# Stepwise substitutions in a minibinder against a Bacillales cytotoxin

The starting design is a 68-residue minibinder that sets its first helix and third strand against a cytotoxin from Bacillales. All structures and effects on binding are a prediction model's estimates, not measurements.

Target sequence: MAYQLDITNRFRRSYTKLSPELQDAVDDAIRTLANGRPYPVGLRAKKMKGHKFIFEASPTMACRITFEYENPDYMILRNVGEHDVTLKNP

Starting design: SREAEEAVSILLKIAGIALPEERLAALRELANLSGREREFEVEVSHKGKIVRLVIRRGRYRVEVSPAQ

Here is the predicted structure of the unmutated complex.
Amino acid sequence: MAYQLDITNRFRRSYTKLSPELQDAVDDAIRTLANGRPYPVGLRAKKMKGHKFIFEASPTMACRITFEYENPDYMILRNVGEHDVTLKNP
Amino acid sequence: SREAEEAVSILLKIAGIALPEERLAALRELANLSGREREFEVEVSHKGKIVRLVIRRGRYRVEVSPAQ
């Protein structure tokens, strides 16, 4: 992987509430993101509007992951879950 | 703490690290005993990889590198 992983307590709490199927989809998205750019178009990875350092990606149509990068090689997973709730609390 | 124990399980799952059950249980117990205010760091060898876990309140990390 191009990036090592760091998770926050918010990510941990949100992740544990997800169904096992959704957790597996989230895991696959994280592994893809951790390999570095370019990302598959289907992940819809992009910088969040109004934030300088927070990115979002879509493991599924209804689910979002928020994350940021920390130099030199860390990816920090910030939150995960339903679109509206997750993007309101990135 | 239980938070640290959960974080270890999540990180190992995402990183694809399947430790033997006894080693996993010992690691989870160490994570459970880690203080809420203290950083805890452990390194394990697994299938030609070195897995370093850094556990502290609010942040949890996994680093995977080749052994030797």
């Amino acid at each position: 992987m191009a990036y090592q992983l760091d998770i926050t307590n918010r990510f941990r709490r949100s992740y544990t509430k997800l169904s096992p199927e959704l957790q597996d989809a989230v895991d696959d998205a994280i592994r893809t993101l951790a390999n570095g750019r370019p990302y598959p178009v289907g992940l819809r990875a992009k910088k969040m509007k109004g934030h300088k350092f927070i990115f979002e990606a879509s493991p599924t149509m209804a689910c979002r992951i928020t994350f940021e990068y920390e130099n030199p090689d860390y990816m920090i997973l910030r939150n995960v879950g339903e679109h509206d709730v997750t993007l309101k609390n990135p | 703490s239980r938070e640290a124990e959960e974080a270890v399980s999540i990180l190992l799952k995402i990183a694809g690290i399947a430790l033997p059950e006894e080693r996993l249980a010992a690691l989870r117990e160490l994570a459970n005993l880690s203080g809420r205010e203290r950083e805890f760091e452990v390194e394990v060898s697994h299938k030609g990889k070195i897995v370093r876990l850094v556990i502290r309140r609010g942040r949890y990390r996994v680093e995977v590198s080749p052994a030797q």

Binder residues Gly58 to Val64 run alongside target Gln4 to Asn9, pairing through backbone hydrogen bonds. On the binder helix, Ile10, Leu11 and Ile14 cover a patch that includes target Leu5, Ile7, Tyr15 and Ile30. Binder Glu6, Lys13, Arg59 and Arg61 add salt bridges. Each step is compared with the baseline, the best design up to that point.

## Tyr60Phe

Binder Tyr60 pairs with the backbone of target Ile7, rests against Ile7 and Asn9, and hydrogen-bonds to Asn9. With Tyr60Phe, predicted binding stays put, and the baseline stands. Phenylalanine loses only the Asn9 hydrogen bond, suggesting that the hydroxyl adds little.

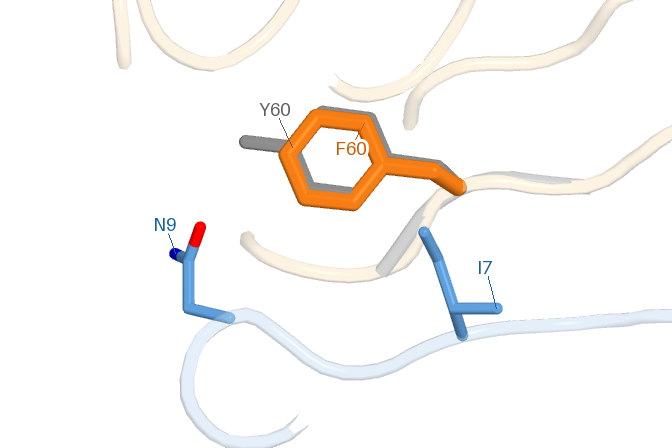
Tyr60Phe, with the old side chain in gray, the new one in orange, and target Ile7 and Asn9 in blue. Throughout, dashed lines are the polar contacts of just the one model drawn; only those that persist from model to model count as bonds in the text.

## Ile10Lys

Ile10, on the binder helix, lies against target Arg12 and Tyr15. In the Ile10Lys variant, the modelled hold on the target is much weaker, so Ile10 stays. Lysine hydrogen-bonds to Tyr15 but leaves Arg12, while binder Glu6 also loses Arg12 and binder Lys13 its bond to Tyr15. A positive charge probably suits this spot beside arginine poorly.

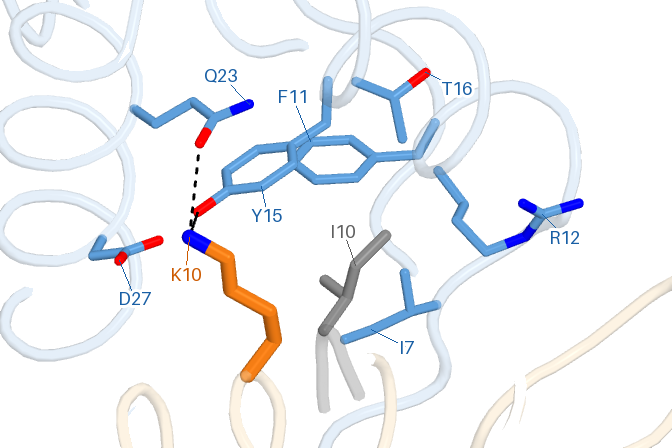
Ile10Lys among target residues including Ile7, Arg12 and Tyr15.

## Glu41Val + Val54Ile

Glu41 and Val54, on the binder's first and second strands, make no lasting target contact. The computed call is that binding is up, and the pair enters the baseline. Ile54 grazes target Tyr74, Val41 stays clear of the interface, and binder Arg59 gains target Thr8. Valine's preference for strands may steady the binder's sheet, but this step cannot separate the substitutions.

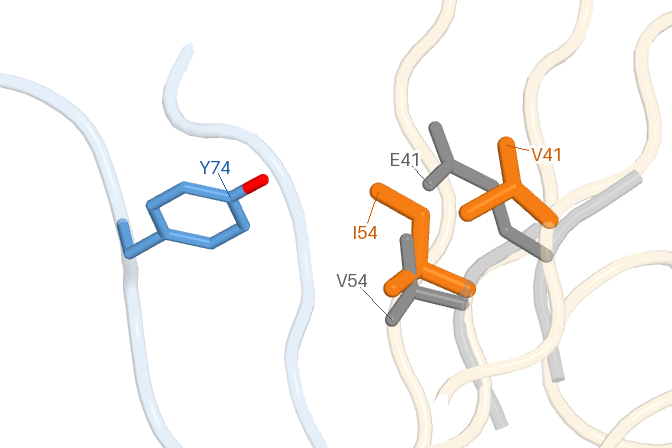
Glu41Val + Val54Ile, with target Tyr74.

## Leu11His + Ile14Val

Binder Leu11 meets target Leu5 and Ile7, while binder Ile14 meets Leu5 and Ile30 and has a backbone hydrogen bond with Arg31. Computationally, this variant binds far less favorably than the baseline and is dropped. No reliable placement emerges. A polar ring and a shorter side chain together plausibly undermine the hydrophobic center of the interface.

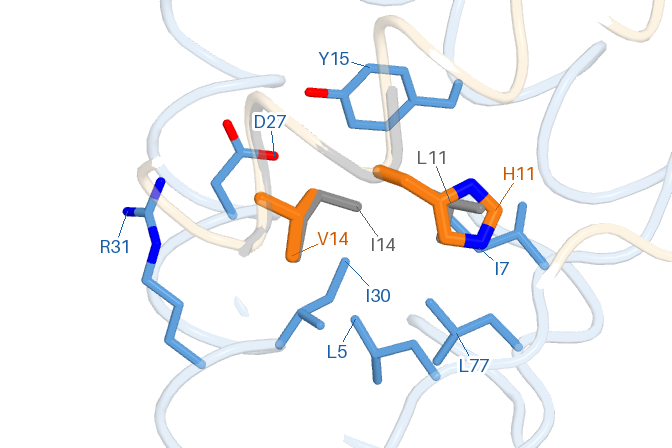
Leu11His + Ile14Val, with target residues including Leu5, Ile7 and Ile30.

## Arg59Val

Arg59, on the binder's third strand, forms salt bridges with target Asp6 and Glu70 and leans on Asp6, Thr8 and Ile76. With Arg59Val, predicted binding goes down, and arginine is retained. Valine only brushes target Ile7, and is presumably too short and nonpolar to engage the acidic patch.

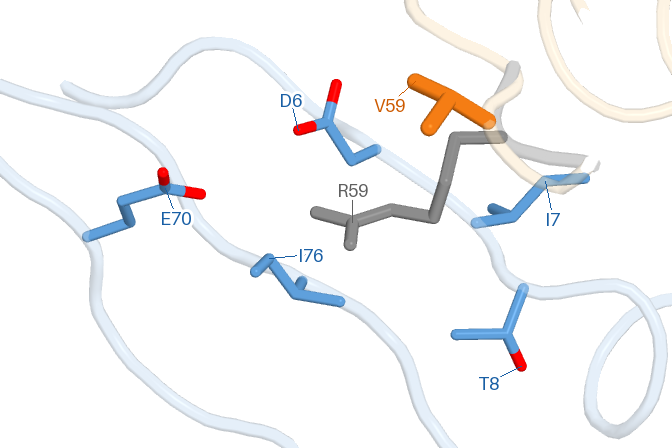
Arg59Val, with target Asp6, Ile7, Thr8, Glu70 and Ile76.

## Val62Ile

Binder Val62 pairs backbones with target Leu5 and also nestles against it. In the Val62Ile variant, the expected hold is stronger, making this the new baseline. Isoleucine preserves both interactions, and binder Ile10 now reaches target Ile7. The extra carbon may fill the hydrophobic seam more snugly.

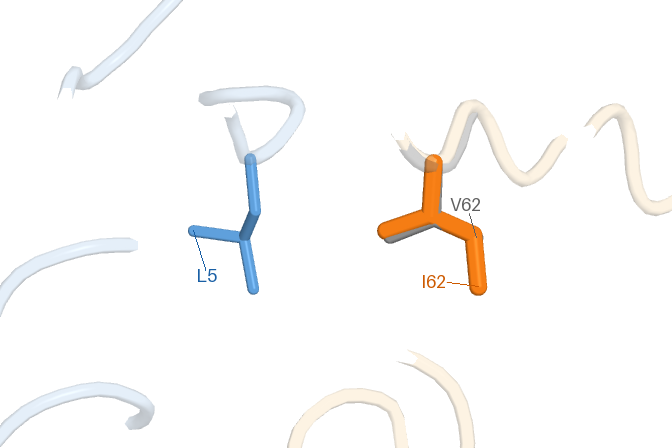
Val62Ile beside target Leu5.

## Arg59Asn

Binder Arg59 still bridges to target Asp6 and Glu70 and touches Thr8 and Ile76. For Arg59Asn, the computed call is that binding is flat, leaving the baseline as it is. Asparagine sits against Asp6 and hydrogen-bonds to it. Taken with the valine result, this suggests that a polar contact with Asp6 can stand in for the salt bridges.

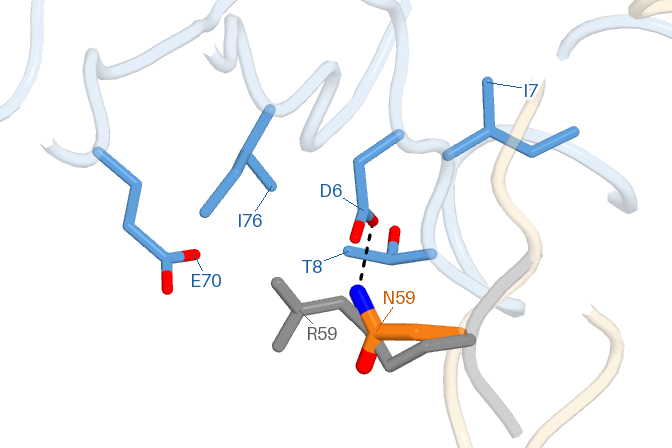
Arg59Asn, with target residues including Asp6, Thr8 and Glu70.

## Ile54Val

This reversion shortens binder Ile54, which skims target Tyr74. Computationally, the variant binds comparably to the baseline, which keeps Ile54. Valine has no persistent target contact. The earlier paired gain therefore probably owes more to Glu41Val, although the baseline has since acquired Ile62.

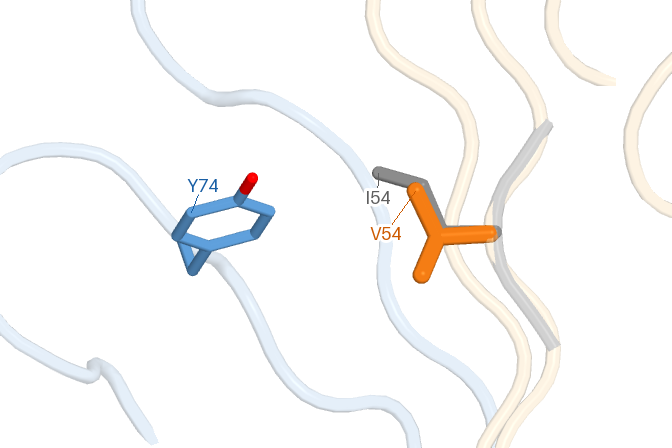
Ile54Val, with target Tyr74.

## Glu3Tyr + Val64Lys

Glu3, early in the binder helix, touches target Arg12, and binder Val64 has a backbone hydrogen bond with target Gln4. With both replaced, predicted binding goes down, and neither substitution is kept. Both contacts survive, and binder Ile14 gains target Asp27, so the contacts do not explain the decline.

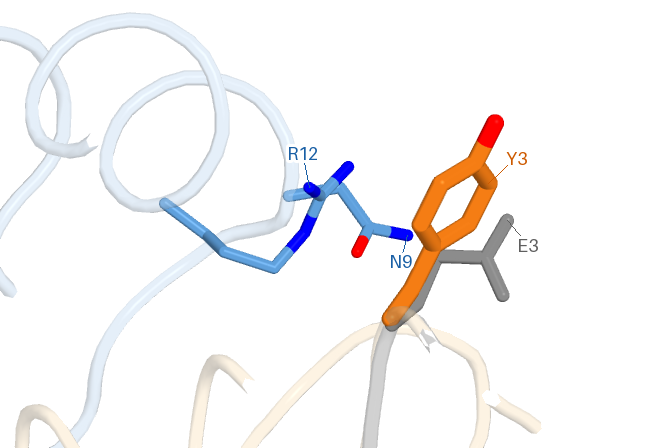
Glu3Tyr, with target Asn9 and Arg12.

## Ile10Gln + Lys13Tyr

Binder Ile10 contacts target Ile7, Arg12 and Tyr15. Binder Lys13 forms salt bridges with target Asp24 and Asp27 and hydrogen bonds with Tyr15 and Arg31. In this variant, the modelled hold is much weaker, and the baseline stands. Gln10 keeps Tyr15 and bonds to Asp27, Tyr13 meets target Asp27 and Asp28, and binder Glu3 and Glu6 lose Arg12. Giving up both nonpolar packing and charge pairing likely shifts the helix.

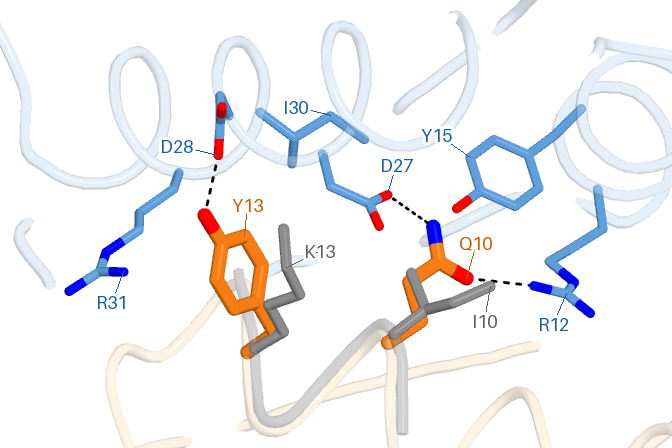
Ile10Gln + Lys13Tyr, with the old binder overlaid on the new pose, near target Arg12, Tyr15, Asp27 and Asp28.

## Glu3Leu

Binder Glu3 rests against target Arg12 without a salt bridge. The computed call for Glu3Leu is that binding is flat, and Glu3 stays. Leucine makes the same contact, so the negative charge appears dispensable.

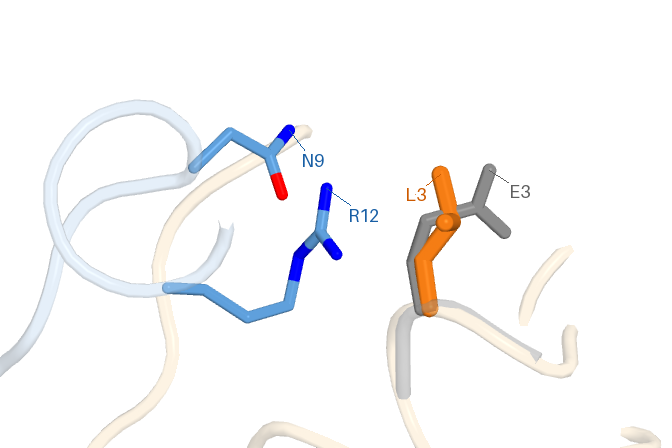
Glu3Leu, with target Asn9 and Arg12.

## Glu6Leu + Arg61Leu

Binder Glu6 pairs its charge with target Arg12, while binder Arg61 bridges to target Asp6 and Glu70 and lies against Tyr74. Computationally, the variant binds less favorably than the baseline and is set aside. Leu6 makes no stable contact, and Leu61 touches Asp6 and Tyr74 without salt bridges. Packing around binder Ile10 and Ile14 also rearranges. Lost interactions at either site could be responsible.

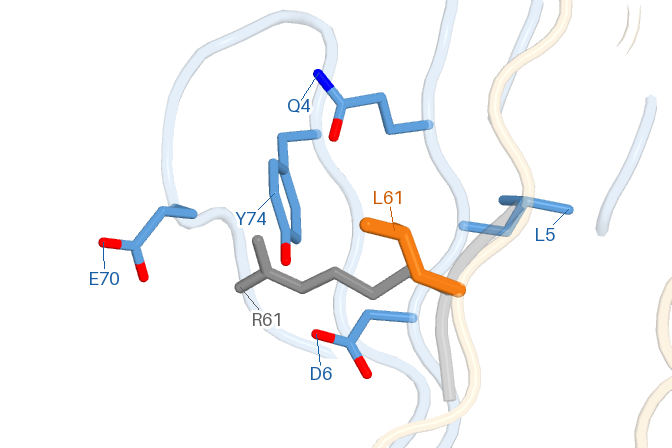
Arg61Leu, with target residues including Asp6, Glu70 and Tyr74.

## Ile14Pro + Val64Thr

Binder Ile14 covers target Leu5 and Ile30, and binder Val64 has its backbone bond with target Gln4. With this pair, predicted binding drops sharply, and the baseline is retained. The binder cannot be placed with confidence. Proline lacks the amide hydrogen a helix needs and is a likely cause, though it is not tested alone.

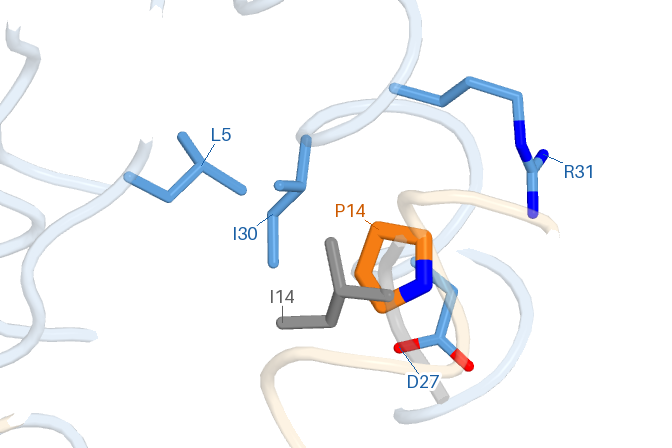
Ile14Pro, with target Leu5, Asp27, Ile30 and Arg31.

## Glu63Tyr + Val64His

Binder Glu63 touches target Gln4 and Tyr74 and hydrogen-bonds to the latter, while its neighbor Val64 bonds to Gln4. In this variant, the expected hold is much weaker, so both substitutions are dropped. Tyr63 retains only Gln4, and His64 keeps the backbone bond. Losing Tyr74 may matter, as may removing a strand-favoring valine.

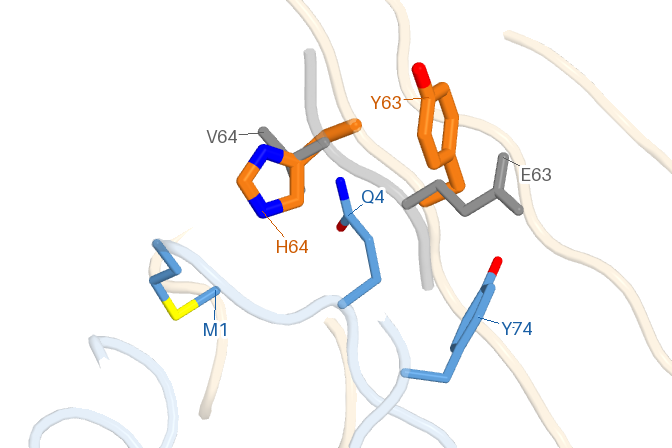
Glu63Tyr + Val64His, with target Met1, Gln4 and Tyr74.

## Lys13Arg + Val64Asn

Binder Lys13 engages target Tyr15, Asp24, Asp27 and Arg31, and binder Val64 bonds to target Gln4. The computed call is that binding is far down, and the baseline stands. Arg13 and Asn64 preserve these interactions, and the only loss is between binder Arg59 and target Ile76. The contacts hardly account for so large a drop.

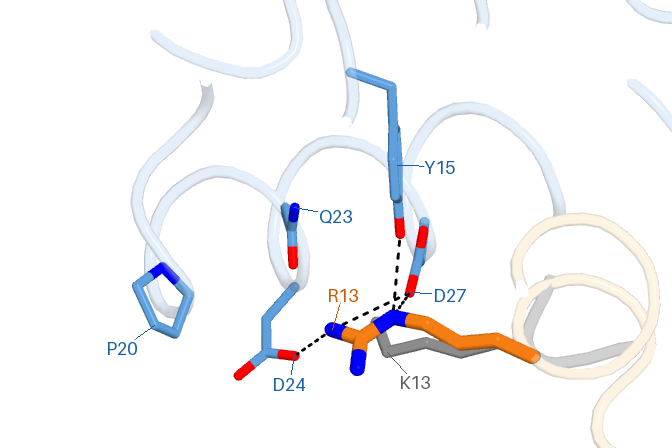
Lys13Arg, with target residues including Tyr15, Asp24 and Asp27.

## Glu6Thr

Binder Glu6 lies along target Arg12 and forms a salt bridge with it. Computationally, Glu6Thr binds comparably to the baseline and is not adopted. Threonine keeps the contact without the charge, implying that this salt bridge contributes little.

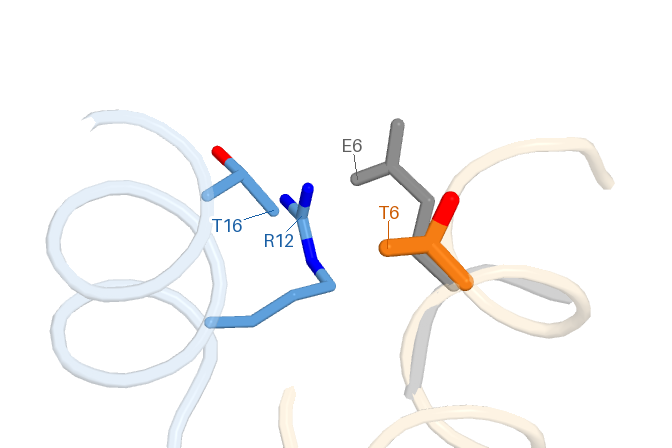
Glu6Thr, with target Arg12 and Thr16.

## Leu53Phe + Arg57Pro

Leu53, on the binder's second strand, and Arg57, in the following loop, have no sustained target contact. With this pair, predicted binding goes up, and both join the baseline. Neither new residue engages the target, although binder Glu6 gains target Thr16. Better internal packing or a stiffer loop might help, but the contacts leave the cause open.

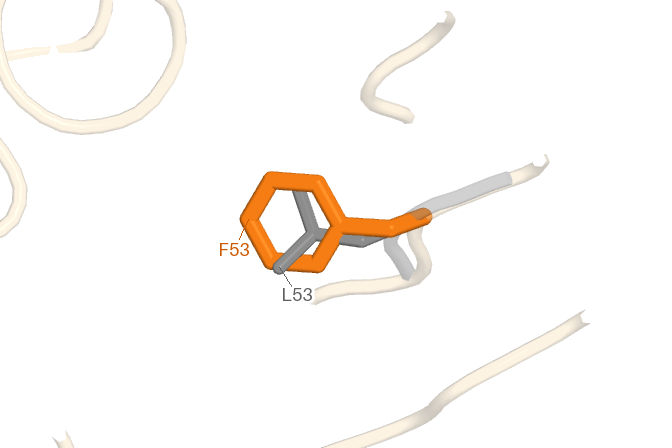
Leu53Phe, with no target residue near enough to be drawn.

## The resulting design and what the target favors

The best design carries Glu41Val + Leu53Phe + Val54Ile + Arg57Pro + Val62Ile. It is predicted to bind far better than the start, with a confidently modelled interface.

Final sequence: SREAEEAVSILLKIAGIALPEERLAALRELANLSGREREFVVEVSHKGKIVRFIIRPGRYRIEVSPAQ

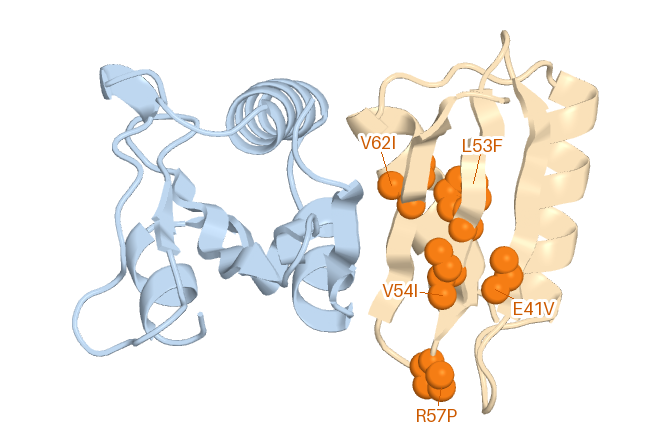
The final complex, with the target in pale blue, the binder in pale orange and the substituted side chains as orange spheres.

The predictions favor a binder strand paired with target Gln4 to Asn9, beside a hydrophobic cluster of binder Ile10, Leu11, Ile14 and Ile62. Around it, the best design keeps Lys13 facing target Asp24 and Asp27, Arg61 facing target Asp6 and Glu70, and Glu63 and Val64 along target Gln4, although these positions are varied only in pairs. Binder position 59 appears to need a polar partner for target Asp6, either arginine or asparagine. The binder tolerates Leu3, Thr6 or Phe60, and substitutions away from the interface can help, perhaps by supporting the fold.

The predictions disfavor lysine at binder position 10 and valine at 59. On the weaker evidence of paired substitutions, they also disfavor polar residues or proline on the helix's hydrophobic face, and replacing binder Val64.